A nanobody against a putative Thermococcus ATPase

The target is a putative ATPase from an unclassified Thermococcus, possibly a single domain of it: MDRAVSILDGILGWLVLFGVKYLETKDFEKAMEATLNVAKGLLFGDLGELERRSRRYTEILRAIALGYSRWGLIRDYLAVKGMKTPEPRLYELLKNLKKRGWVEEENREYRLADPVVKLILRGS

The starting nanobody, numbered sequentially along its chain: QVQLQESGGGLVQPGGSLRLSCAASGRIFDFDLPSWFRQAPGKEREFVAVAFLLLGGAFYADSVQGRFTVSRDDAKNTVYLQMNSLKPEDTAVYYCAIYRVEDFTLASSYWGQGTQVTVSS

Nothing here is measured: structures and effects on binding alike are a model's predictions.

1. What happens when binder Leu106 changes to Glu? The variant is predicted to bind far more weakly than the starting design. In CDR3, Leu106 rests against target Glu29, Met32, Glu33 and Leu36, with a backbone hydrogen bond to Glu33. The variant has no reliable pose, plausibly because Glu sacrifices nonpolar contact and brings negative charge near two acidic residues.

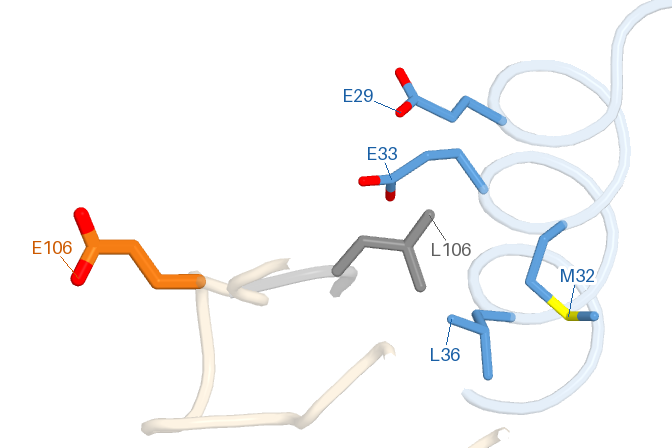
Leu106 (old side chain, gray) to Glu (new, orange), overlaid on the earlier pose, with target Glu29, Met32, Glu33 and Leu36 (blue). In every panel, a dashed line is a polar contact in that particular model; only those that persist from model to model count as bonds in the text.

2. How does binder Asp103 to Arg fare? It is expected to hurt badly. Asp103 in CDR3 forms a salt bridge with target Lys40, whereas the Arg variant cannot be placed with confidence. A long, positive side chain may be unwelcome beside that lysine.

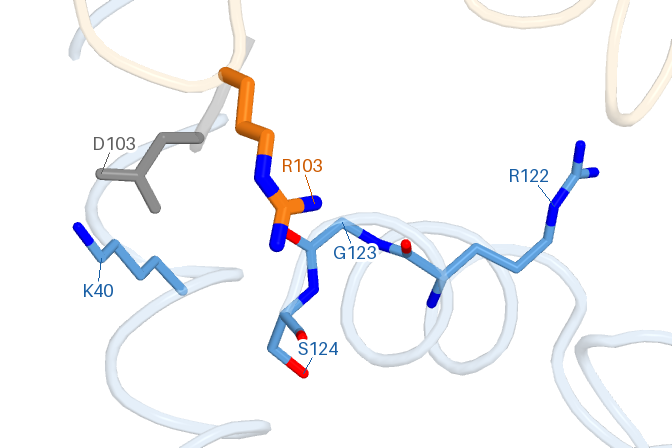
Asp103 to Arg, overlaid on the earlier pose, with target Lys40, Arg122, Gly123 and Ser124.

3. What follows from binder Phe31 to Met together with Leu54 to Met? Predicted affinity is about unchanged, and the starting design remains the running best. In CDR1, Met31 touches target Leu119 as Phe did. In CDR2, Met54 keeps target Pro115 and Val116 and adds Leu119. Both substitutions preserve nonpolar character, which may explain the tolerance.

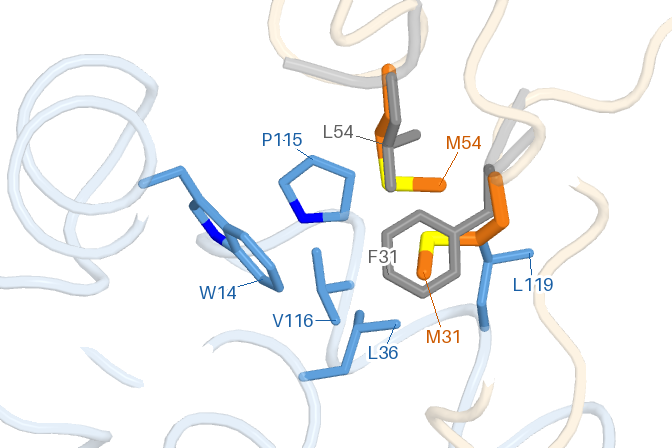
Phe31 to Met and Leu54 to Met, with target Pro115, Val116 and Leu119.

4. What does binder Leu106 to Lys do? By the model, this variant is much less likely to bind. Lys might seem a match for target Glu29 and Glu33, yet no dependable pose emerges. Since both charges fare poorly, leucine's nonpolar fit against target Met32 and Leu36 probably matters more than charge pairing.

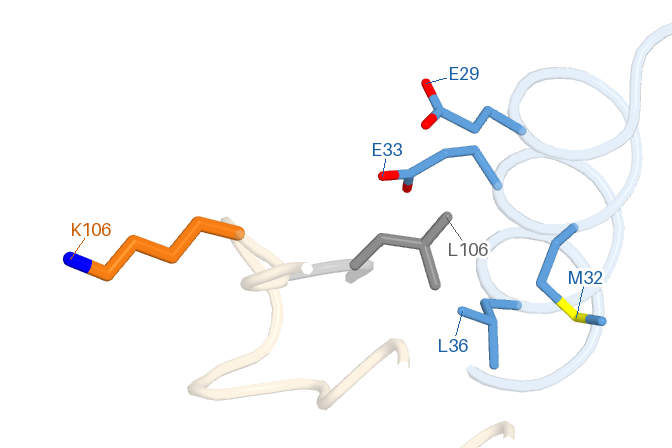
Leu106 to Lys, overlaid on the earlier pose, with target Glu29, Met32, Glu33 and Leu36.

5. What if binder Leu54 to Met accompanies Phe104 to Gly? The pair is expected to enhance affinity, and this variant becomes the running best. Phe104 in CDR3 lies against target Leu36, Ala39, Lys40, Leu43, Val116 and Ile120; Gly instead forms backbone-to-backbone hydrogen bonds with target Leu119 and Ile120. Met54 contacts target Pro115, Lys118 and Leu119. Binder Asp30 gains a salt bridge to target Lys118, binder Asp103 loses its bridge to Lys40, and binder Phe31 moves from target Leu119 to Arg122. Removing the ring may let the backbones approach, though neither substitution is tested alone.

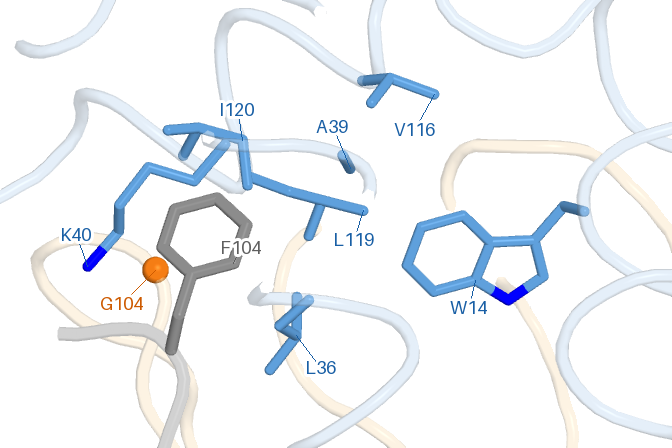
Phe104 to Gly, with target Leu36, Ala39, Lys40, Val116, Leu119 and Ile120.

6. How does the running best respond to Asp30 to Glu plus Leu106 to Lys? A large reduction in affinity is expected. Binder Asp30 pairs with target Lys118 and binder Leu106 sits against the helix around target Met32, but the variant yields no trustworthy pose. Lys106 could account for this, as in variant 4, so the effect of Glu30 is unknown.

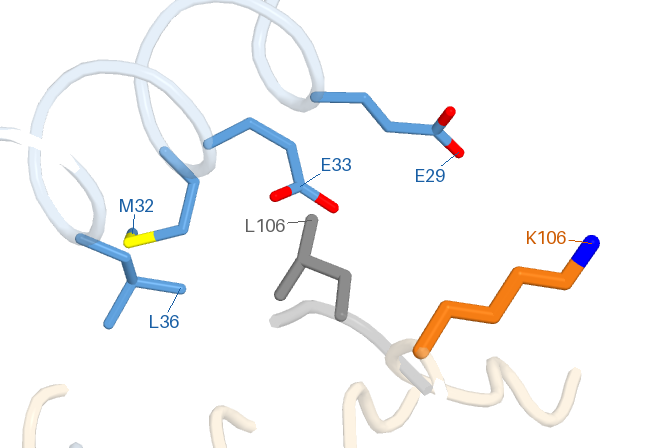
Leu106 to Lys, overlaid on the earlier pose, with target Glu29, Met32, Glu33 and Leu36.

7. What comes of changing binder Leu55 to Ile? The variant is predicted to bind more weakly. Leu55 in CDR2 touches target Ile11, Trp14, Pro115 and Val116; Ile meets Ile11, Leu12 and Gly123 in a shifted pose, and binder Asp30 loses its salt bridge. Branching nearer the backbone may fit this nonpolar patch less well.

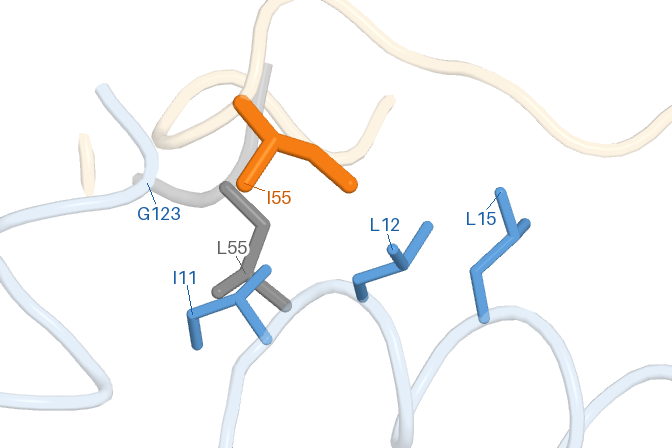
Leu55 to Ile, with the old binder overlaid on the new pose, beside target Ile11, Leu12, Leu15 and Gly123.

8. What is the effect of binder Met54 to Trp? It is expected to hurt. Trp keeps target Pro115 but trades Lys118 and Leu119 for Trp14 and Val116. Salt bridges from binder Asp30, Glu102 and Asp103 to target Lys118, Arg122 and Arg62, respectively, disappear, suggesting that the bulky ring unsettles the wider interface.

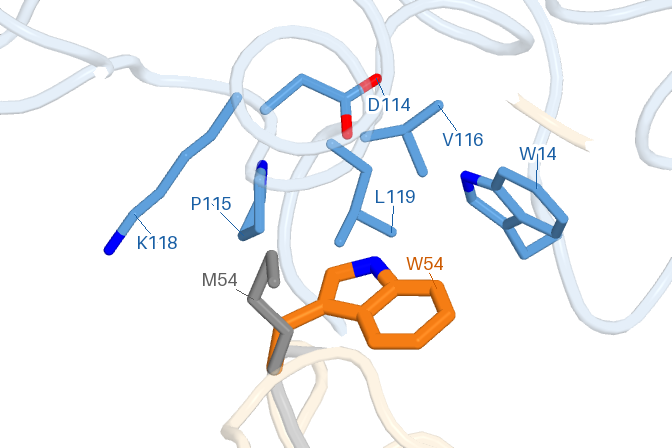
Met54 to Trp, with target Trp14, Pro115, Val116, Lys118 and Leu119.

9. How does binder Leu55 to Asp compare with the running best? It is less likely to bind, by the model. Asp holds no lasting contact with the nonpolar patch that Leu occupies, and binder Met54 loses target Pro115 and Lys118. Binder Leu53 picks up target Ile11 and Pro115, apparently without compensating. Burying a charge here is probably too costly.

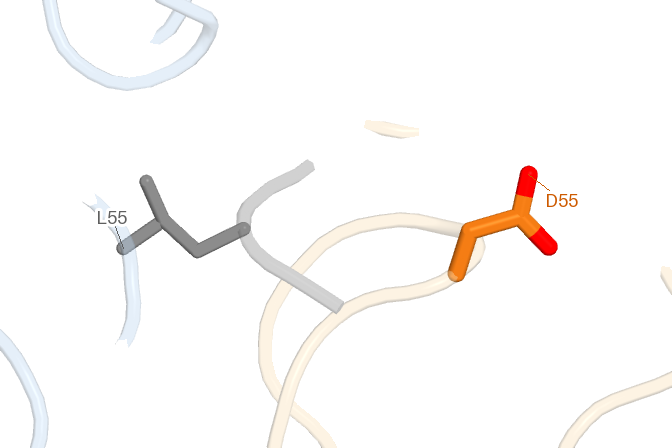
Leu55 to Asp, with the old binder overlaid on the new pose and no target residue near enough to draw.

10. What about binder Leu55 to Ile combined with Phe59 to Asp? Much weaker binding is predicted, and the model finds no convincing pose. Phe59 in CDR2 covers target Leu15, Phe18, Gly19 and Tyr22, a surface ill suited to a carboxylate. Ile55 is already unfavorable alone, so Asp59 probably deepens that loss.

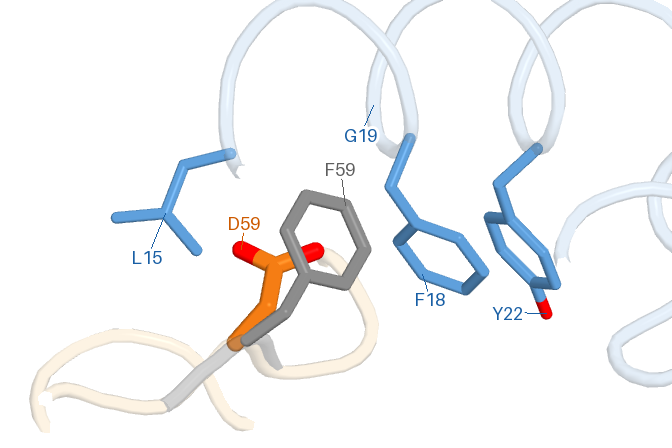
Phe59 to Asp, overlaid on the earlier pose, with target Leu15, Phe18, Gly19 and Tyr22.

11. Where do binder Tyr99 to Gln and Thr105 to Trp lead? Together these CDR3 substitutions are expected to reduce affinity sharply. Tyr99 leans on target Phe28 and Glu29 and hydrogen-bonds to Glu29, while Thr105 only grazes target Glu33, Leu36 and Lys40. Without a reliable pose, the cause is unclear: the lost ring, crowding by Trp, or both could be responsible.

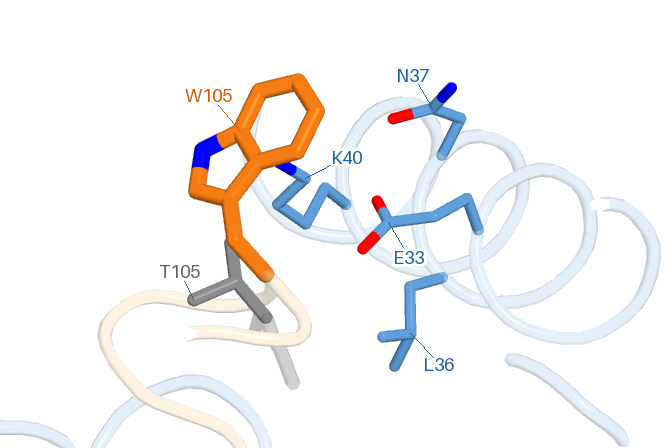
Thr105 to Trp, with target Glu33, Leu36, Asn37 and Lys40.

12. What happens when binder Phe31 changes to Tyr? The variant is predicted to bind more tightly and becomes the running best. Either ring lies against target Arg122, and binder Asp103 loses its salt bridge to target Arg62. A hydroxyl may suit these polar surroundings, but the contacts do not explain the gain.

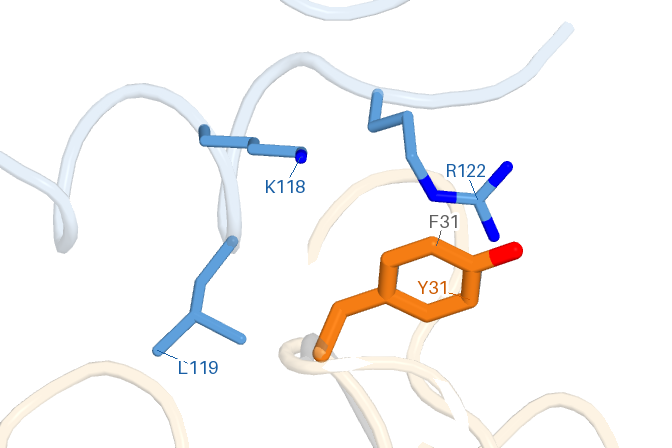
Phe31 to Tyr, with target Lys118, Leu119 and Arg122.

13. How does binder Phe52 to Arg fare? By the model, binding becomes far less likely. Phe52 in CDR2 nestles among target Ile11, Trp14, Leu15, Phe18 and Met32, whereas Arg finds no stable partner. Binder Leu53 takes over part of that surface, but binder Met54 loses target Pro115 and Lys118. This hydrophobic site appears to exclude the charged group.

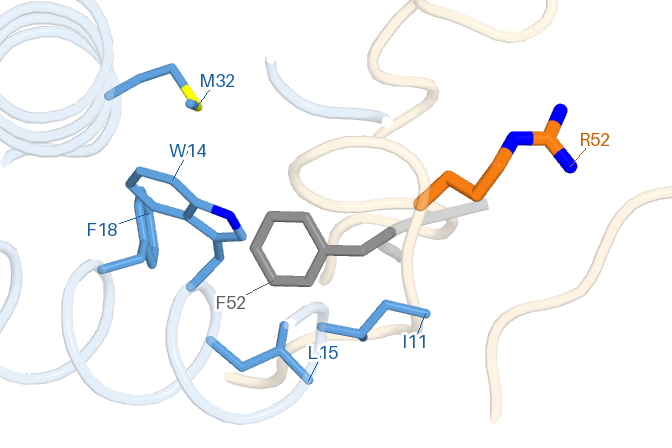
Phe52 to Arg, with target Ile11, Trp14, Leu15, Phe18 and Met32.

14. What does binder Gly104 to Tyr do? It is expected to hurt severely. Gly hydrogen-bonds to the backbone of target Leu119 and Ile120, while the Tyr variant has no credible placement. The starting design accommodates Phe here, so the trouble may be the added hydroxyl, or a ring crowding the loop's newer arrangement.

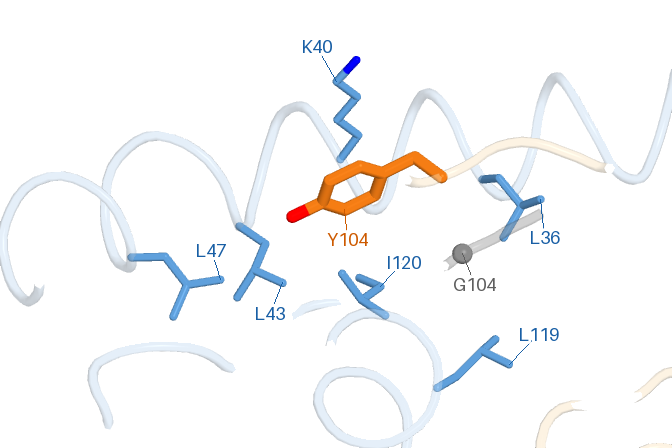
Gly104 to Tyr, with target Leu36, Lys40, Leu43, Leu119 and Ile120.

15. What follows from binder Phe59 to Pro? Affinity is expected to fall steeply. Pro retains target Leu15 and Phe18 but not Gly19 or Tyr22, and binder Phe52 loses target Trp14 and Phe18. Proline probably covers too little of this helix and may also distort the binder's backbone.

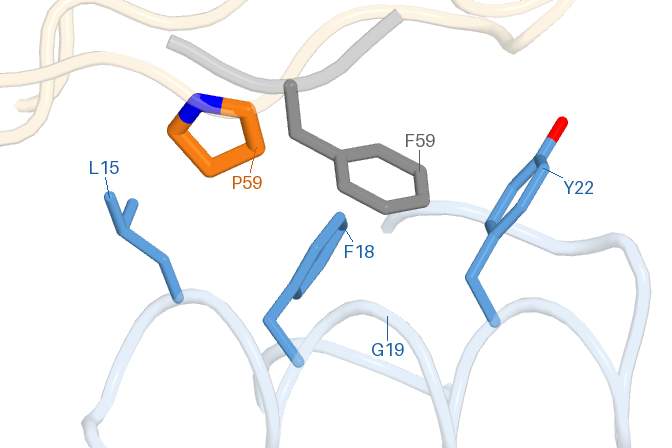
Phe59 to Pro, with target Leu15, Phe18, Gly19 and Tyr22.

16. What if binder Tyr99 to Phe accompanies Leu106 to Val? The variant is predicted to bind much more weakly. Phe99 still touches target Phe28 and Glu29 but lacks the hydrogen bond. The shorter Val106 merely brushes target Met32 and Leu36, without the backbone bond to Glu33. Either loss could matter, however conservative the substitutions look.

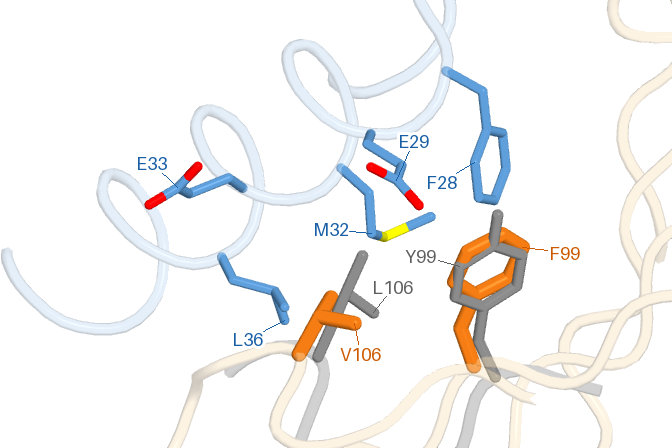
Tyr99 to Phe and Leu106 to Val, with target Phe28, Glu29, Met32, Glu33 and Leu36.

17. What is the effect of binder Asp103 to Gly? It is expected to help, and the variant becomes the running best. Gly keeps the backbone-to-backbone hydrogen bond with target Arg122 while giving up contacts with Lys40, Gly123 and Ser124. Binder Leu106 also loses target Leu36. Lost contacts do not explain a gain, but glycine's flexibility may ease the backbone pairing.

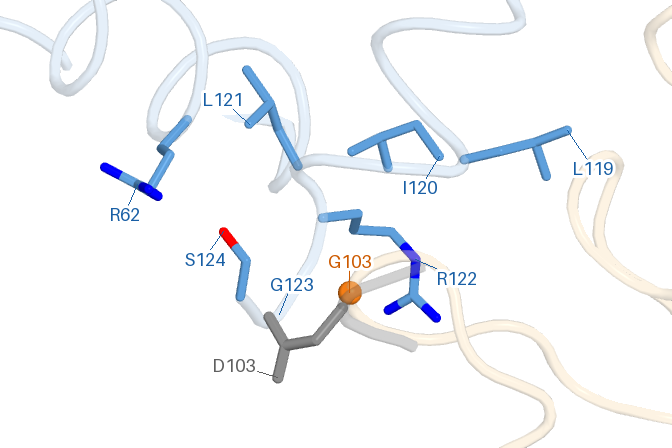
Asp103 to Gly, with target Arg62, Arg122, Gly123 and Ser124.

The best design overall carries Phe31 to Tyr, Leu54 to Met, Asp103 to Gly and Phe104 to Gly. Its interface is modelled with confidence, and it is predicted to bind far more tightly than the starting nanobody.

Its sequence: QVQLQESGGGLVQPGGSLRLSCAASGRIFDYDLPSWFRQAPGKEREFVAVAFLMLGGAFYADSVQGRFTVSRDDAKNTVYLQMNSLKPEDTAVYYCAIYRVEGGTLASSYWGQGTQVTVSS

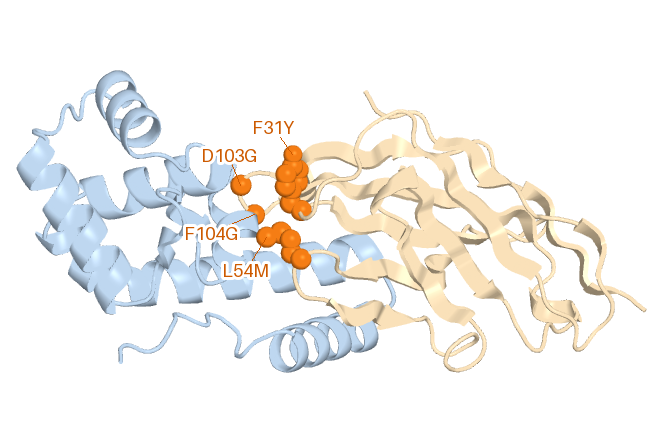
The final complex, with the target pale blue, the binder pale orange and side chains that differ from the start as orange spheres.

Against this target, the predictions favor a nonpolar core: binder Phe52 and Phe59 over the target helix spanning Trp14 to Tyr22, binder Leu55 beside target Trp14 and Pro115, and binder Leu106 against target Met32. Binder Tyr99 seems worth keeping by target Phe28 and Glu29, though it is never changed alone. Around that core, they favor binder Tyr31 near target Arg122, a flexible nonpolar residue such as Met at 54, and glycines at 103 and 104, whose backbone pairs with target Leu119, Ile120 and Arg122. On the binder, they disfavor charge at 52, 55 and 106, Ile at 55, loss of the aromatic ring at 59, Trp at 54, Arg at 103 and Tyr at 104.